Interviewer: How does a small protein grip a surface where hydrophobic side chains lie scattered among charges and exposed backbone groups? That is the problem posed by this site on a YhcH/YjgK/YiaL family protein from a Lachnospiraceae bacterium.

The target is: MILDQIGNLSQYKDGSRLQQAITFIQTHDISRLPIGITKIDGERLFCNIQEYDSKHLEEVRGEAHQKYIDLQCILLGEEKIGYCPLDQAGSAVEADPEKDIWFYRNPSATELLLRTGMFVVFYPQDVHAPCQMLDQPARVKKAVFKILI

The starting minibinder, 64 residues long, is: MSSKEFNKHLEKFKKEIEEKGLDSNEIIEAEYEDKIGYDFLLYFSNGEIWAADIGSSIIQKLDR

In silico complex, binder last:
């Protein structure tokens, strides 16, 4: 798991799986992308621009992916993301391997706070429960990059 | 996805649509995406398409 400011993306670029996604972020105004999926390199790299009201903790499950890395950028607002290592999440409560998703009980013991201008990277070993409110539900705009391993 | 699971999720999303002040009866088609991308797509009679996410329960109108 990586948590940092978008202005520091260059530190994670060279020689990494993130290189193509970081190059795209640095050469485009991603805040102008349409809500929904934009394919950057077919199934190898795509971005889902999401806009929503953040939710109560009880409405969100933990999730993990085995084929894709998540690079999530907060474009507007803020949210909490519950986090734990996969080996601490227990058994999956539901799964859809065709969609590359396993669901877990919400890992709220560690809370990541993401604000506008921050990004987070979740690898296959990172269980995350995104989209949670801070004090009350509030508008969030987020770019979720999916990077094929 | 089984028809039972599909209908369970669809009924949940219809309730969320109504909570946003929209008429869920205007949904003319619902589709589960059996690939990486969107989870559900909800097609409205006015031509709008909404994406619904099973994990986070986010629903949102898509731009074209």
């Amino acid at each position: 798991m990586i948590l940092d400011q978008i202005g520091n993306l260059s530190q994670y670029k060279d020689g990494s799986r993130l290189q193509q996604a970081i190059t795209f972020i640095q050469t485009h105004d991603i805040s102008r992308l349409p809500i929904g999926i934009t394919k950057i390199d077919g199934e190898r790299l795509f971005c889902n621009i999401q806009e929503y009201d953040s939710k109560h903790l009880e409405e969100v499950r933990g999730e993990a992916h085995q084929k894709y890395i998540d690079l999530q950028c907060i474009l507007l607002g803020e949210e909490k993301i519950g986090y734990c290592p996969l080996d601490q999440a227990g058994s999956a409560v539901e799964a859809d391997p065709e969609k590359d998703i396993w669901f877990y009980r919400n890992p709220s013991a560690t809370e990541l706070l993401l604000r506008t201008g921050m990004f987070v990277v979740f690898y296959p070993q990172d269980v995350h429960a995104p989209c949670q409110m801070l004090d009350q539900p509030a508008r969030v705009k987020k770019a979720v990059f999916k990077i094929l391993i | 996805m089984s028809s039972k699971e599909f209908n369970k999720h669809l009924e949940k999303f219809k309730k969320e649509i109504e909570e946003k002040g929209l008429d869920s009866n205007e949904i003319i088609e619902a589709e589960y995406e059996d690939k990486i991308g969107y989870d559900f797509l909800l097609y409205f009679s006015n031509g709008e398409i909404w994406a619904a996410d099973i994990g986070s329960s986010i629903i949102q109108k898509l731009d074209r």

Designer: It has to cover nonpolar surface while finding partners for the polar groups it buries. All the structures and binding effects we discuss are inferred by computation, not observed in experiments.

Interviewer: The starting design is the current lead. Would it bind better or worse after G55V?

Designer: Far worse, the prediction says. This loop glycine lies lightly against target E59, V60, R61 and F103, and with valine the binder has no reliable placement. The loop may lack room for a branched side chain, or need a backbone shape that favors glycine.

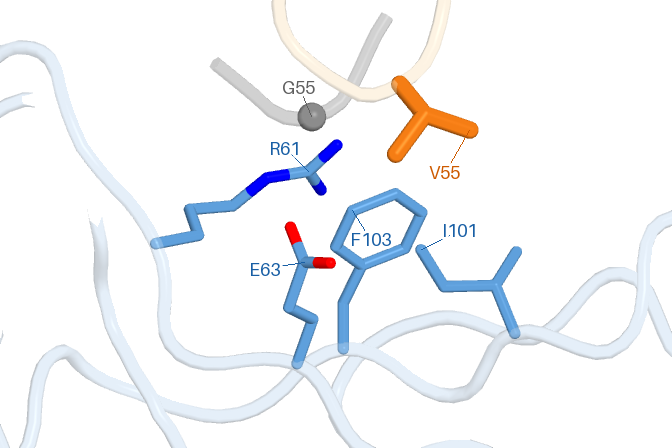
G55V near target R61, E63, I101 and F103, with the old side chain gray, the new one orange and target residues blue. Here and below, any dashes link polar atoms that lie close in one sampled model; the text follows the consensus of the predictions, so the two can differ.

Interviewer: A colleague thinks Q60R binds more poorly than the current lead. Is that true?

Designer: Yes, it is predicted to bind much more poorly. From the binder's fourth strand, Q60 rests against target I35 and Q50 and hydrogen-bonds to the backbone of target E51. Arginine leaves the binding arrangement uncertain, perhaps because its longer, charged side chain cannot reproduce that fit.

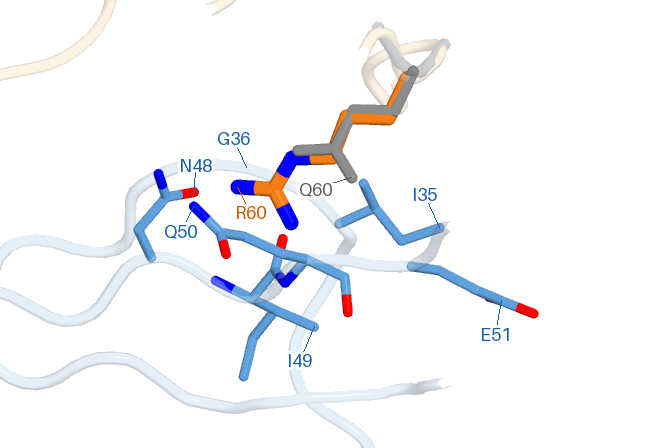
Q60R laid onto the earlier design's pose, with target I35, Q50 and E51.

Interviewer: Sort Y38I for me: stronger binder, weaker binder or no change?

Designer: Weaker, as modelled. The loop tyrosine covers target G36 and I37 and hydrogen-bonds to the I37 backbone. Isoleucine still meets I37 and keeps a backbone bond to target K99, but gives up the G36 contact and the bond to I37. The broad ring and its hydroxyl both seem useful.

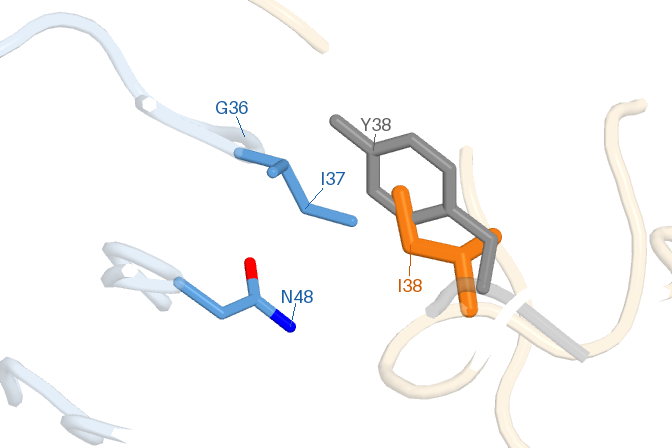
Y38I beside target G36, I37 and N48.

Interviewer: Tell me if D63V compromises binding.

Designer: Yes, predicted binding suffers. Near the binder's C-terminus, D63 sits against target P34 and I35 and hydrogen-bonds with I35, including backbone to backbone. Valine only grazes both residues. Its branching close to the main chain may disturb that pairing.

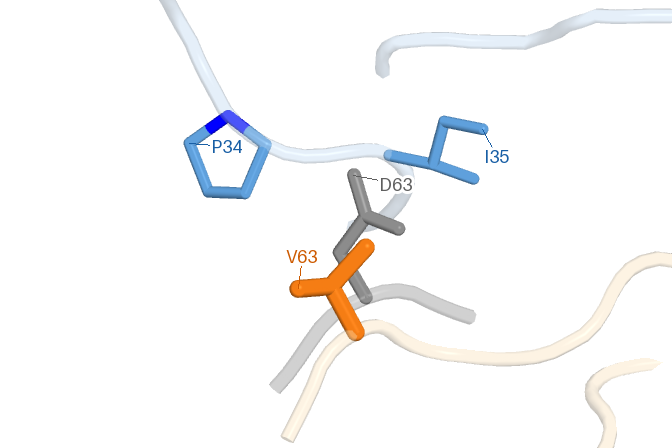
D63V beside target P34 and I35.

Interviewer: Does D34K bind more tightly than the current lead?

Designer: Yes, it is computed to, and the substitution is carried forward. The loop aspartate brushes target E98, while lysine brushes E98 and K99 without a steady salt bridge. Replacing a negative charge near a glutamate plausibly helps, though such faint contacts cannot settle the reason.

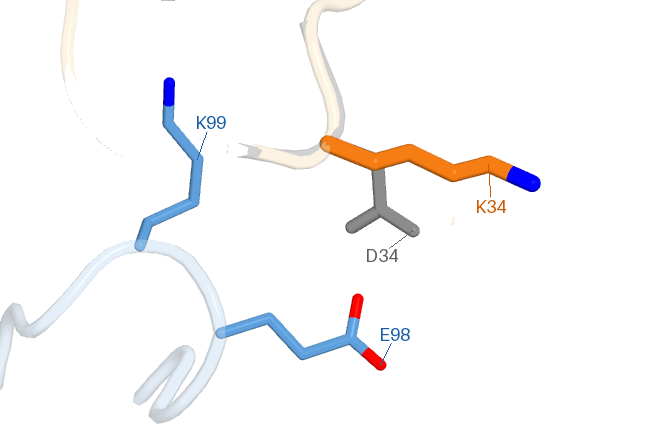
D34K near target E98 and K99.

Interviewer: Would binding be better or worse after D53S?

Designer: Much worse, going by the model. Binder D53, in the third strand, has no stable contact with the target, yet with serine no dependable complex emerges. The contacts don't explain this; the aspartate might support the binder's own shape.

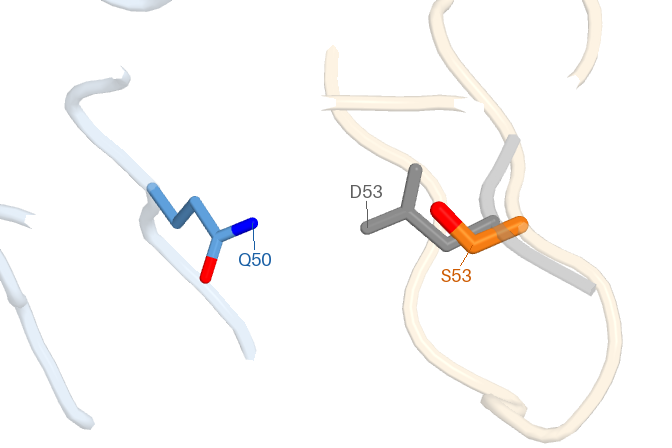
D53S laid onto the earlier design's pose, with target Q50.

Interviewer: My colleague expects S56T to bind more poorly. What is your opinion?

Designer: It is predicted to bind more strongly, and joins D34K in the current lead. The loop serine skims target K55, E63 and C131, whereas threonine settles against P130 and C131, probably helped by its extra methyl group. Elsewhere, binder E16 and K20 gain salt bridges to target K55 and D53, respectively. Against that, E16 nears the like charge of target E59, and binder S57 loses its packing against K55.

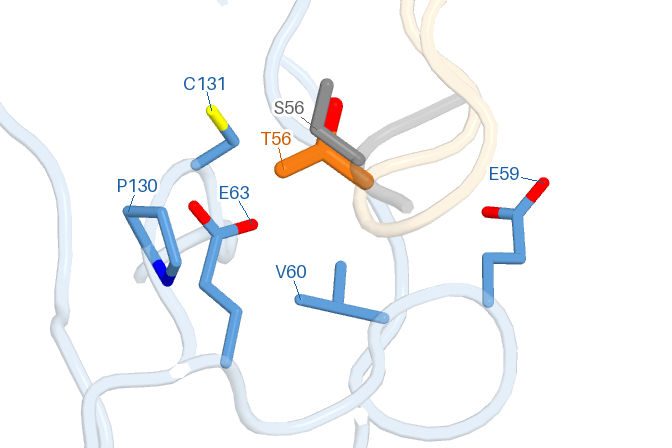
S56T among target E59, V60, E63, P130 and C131.

Interviewer: Which bin does I36Y go in: stronger, weaker or unchanged?

Designer: Weaker, by a large predicted margin. Binder I36 reaches from a loop to target F46, Y68, K99 and D100. Tyrosine keeps F46 but otherwise shifts to target I37, K39 and E43, hydrogen-bonding to K39. Despite some gains elsewhere, the binder loses the K35 backbone bond to target K99, the L62 contact with target I35 and the K20 salt bridge. The ring seems too large for the original niche.

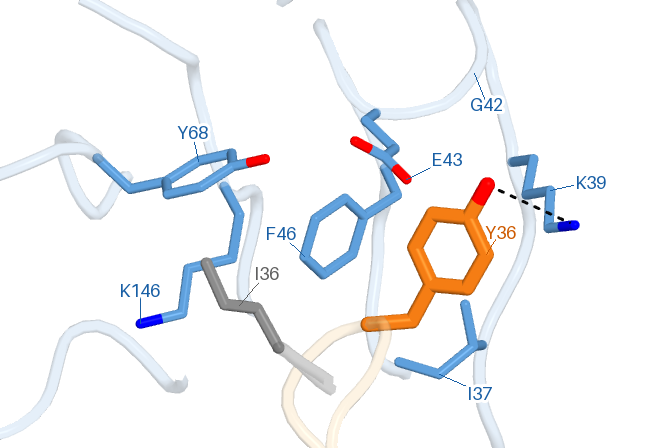
I36Y with target I37, K39, E43, F46 and Y68.

Interviewer: Does D63W compromise binding?

Designer: Yes, severely in the prediction. Aspartate's packing against target P34 and I35 and its hydrogen bonds to I35 give way to a glancing touch on I35, and binder K20 loses its salt bridge. As with valine, a bulky hydrophobic group apparently keeps the backbones from pairing.

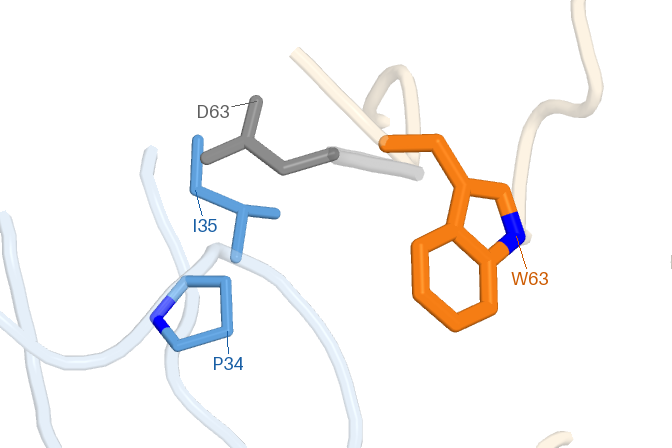
D63W beside target P34 and I35.

Interviewer: Does E33A hold the target more tightly than the current lead?

Designer: No, computed binding is far weaker. Either residue in this loop makes a backbone bond to target K99, so the direct contact offers no explanation. Elsewhere, binder G37 gains a bond to target N48, but binder K35 approaches the like charge of target K39, and the binder loses its K20 salt bridge and the S57 bond to target E59. A negative charge here may help position the loop.

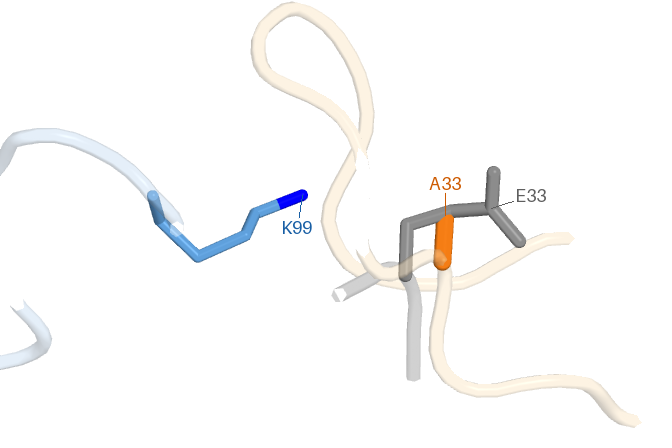
E33A beside target K99.

Interviewer: Better or worse after S57G?

Designer: Worse, as predicted binding goes. In the fourth strand, S57 bonds through its backbone to target K55 and also bonds to the backbone of target E59. Glycine retains only a faint touch on K55. Binder T56 slips off target P130, although binder K34 gains a salt bridge to target E98. Losing the hydroxyl and adding flexibility probably loosens this stretch.

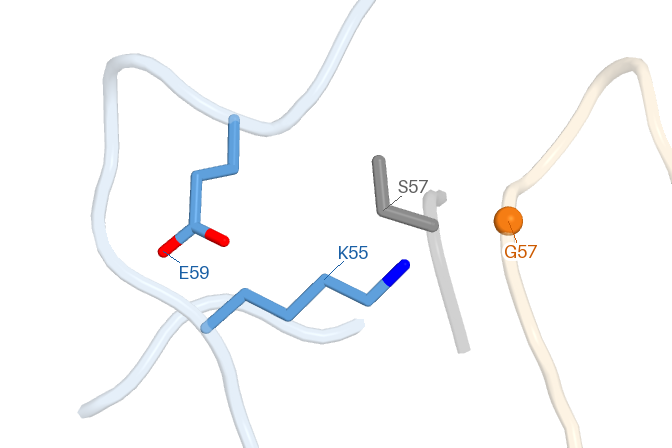
S57G beside target K55 and E59.

Interviewer: For this round, my colleague suspects that E33D binds more poorly. Do you agree?

Designer: No, it is modelled as stronger, and becomes the current lead, with D34K and S56T retained. The backbone bond to target K99 persists. Binder H9 gains a hydrogen bond to target E94, while binder I36 leaves target F46 and binder D39 loses its salt bridge to K99. That trade doesn't clearly explain the gain, but keeping the charge on a shorter side chain may suit the loop.

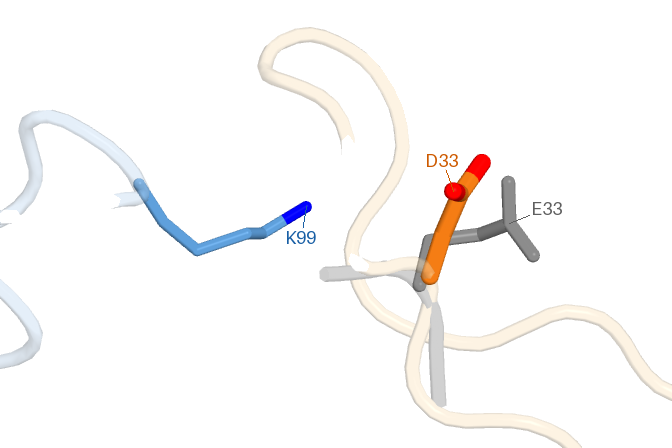
E33D beside target K99.

Interviewer: On this new background, how would you sort Y38I: stronger, weaker or no change?

Designer: Weaker again in the model. As before, it loses contact with target G36 and the bond to the target I37 backbone. Binder I36 regains target F46 and binder G37 bonds to target N48, but binder D53 comes close to negatively charged target E63. The new contacts apparently cannot replace the tyrosine's.

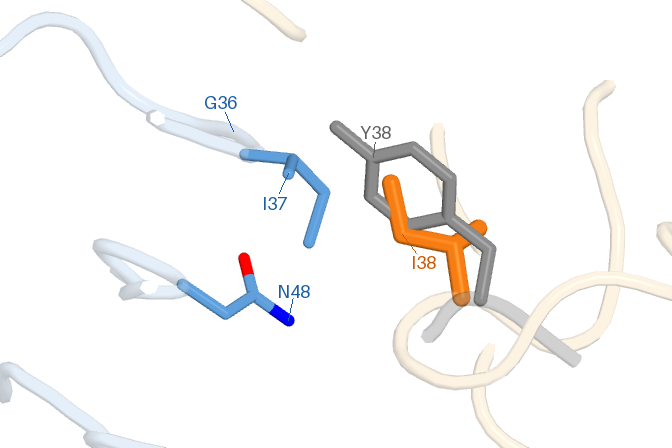
Y38I with target G36, I37 and N48.

Interviewer: Tell me whether L62K compromises binding.

Designer: Yes, the expected loss is large. This loop leucine lies against target I35, which lysine scarcely reaches, and binder D53 again nears target E63. A charged side chain is probably a poor cover for that hydrophobic spot.

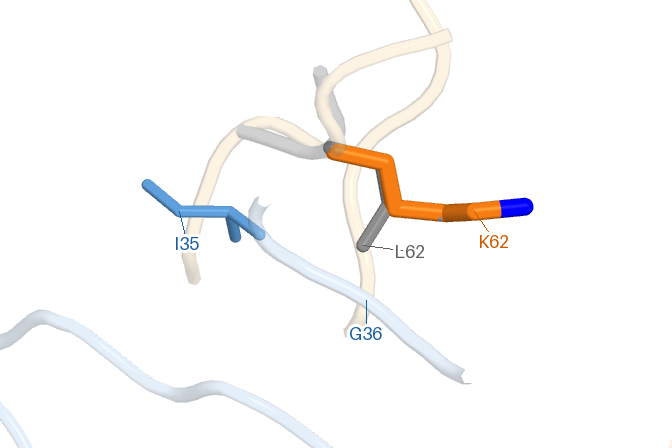
L62K beside target I35 and G36.

Interviewer: Is I58N a tighter binder than the current lead?

Designer: No, it is predicted to be weaker. From the fourth strand, I58 nestles against target Y52, K55 and C131; asparagine keeps only Y52. Its neighbor S57 also loses its bonds to target K55 and E59, suggesting that hydrophobic packing steadies the hydrogen bonds next door.

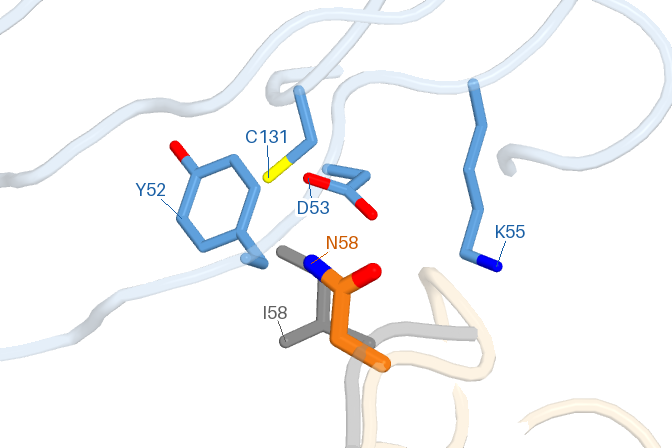
I58N among target Y52, D53, K55 and C131.

Interviewer: Would the binder do better or worse with D63G?

Designer: Neither; predicted binding is similar, and the current lead stays. Glycine gives up aspartate's packing against target P34 and I35 but preserves the backbone-to-backbone bond with I35. Valine and tryptophan both lose that bond, so it appears to matter more than the side chain's contacts.

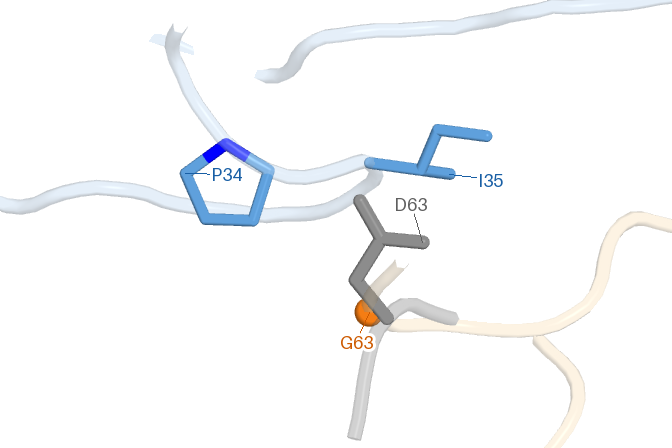
D63G beside target P34 and I35.

Interviewer: Which design comes out best overall?

Designer: The one carrying E33D+D34K+S56T. It is predicted to bind far better than the start, with a confidently modelled interface.

Its sequence is: MSSKEFNKHLEKFKKEIEEKGLDSNEIIEAEYDKKIGYDFLLYFSNGEIWAADIGTSIIQKLDR

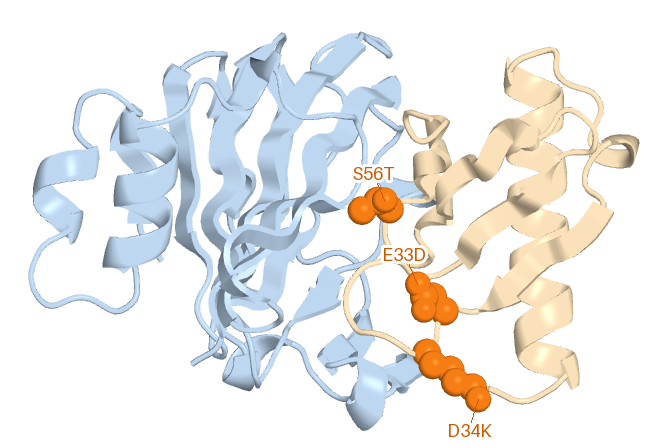
The whole final complex, with the target pale blue, the binder pale orange and the side chains changed by E33D+D34K+S56T as orange spheres.

Interviewer: So what does this target want from a binder?

Designer: The predictions favor two gripping segments. In the first, the backbones of binder residues 33, 35 and 38 hydrogen-bond to target K99. This loop does best with an acid at 33, preferably aspartate, lysine rather than aspartate at 34, isoleucine at 36 against target Y68, and tyrosine at 38 over target G36 and I37.

The second runs from binder 55 to 63. It favors glycine at 55, pairing with the target R61 backbone, threonine at 56 against target P130 and C131, and neutral hydrogen-bonding side chains at S57 and Q60. Hydrophobic I58 and L62 cover target Y52 and I35, respectively, while aspartate or glycine at 63 allows backbone pairing with I35.

The predictions argue against extra bulk at binder 36, 55 or 60, valine or tryptophan at 63, polar replacements at 58 or 62, and trimming the side chains at 33, 38 or 57. They also favor keeping binder D53, a reminder that a residue can matter without steadily touching the target.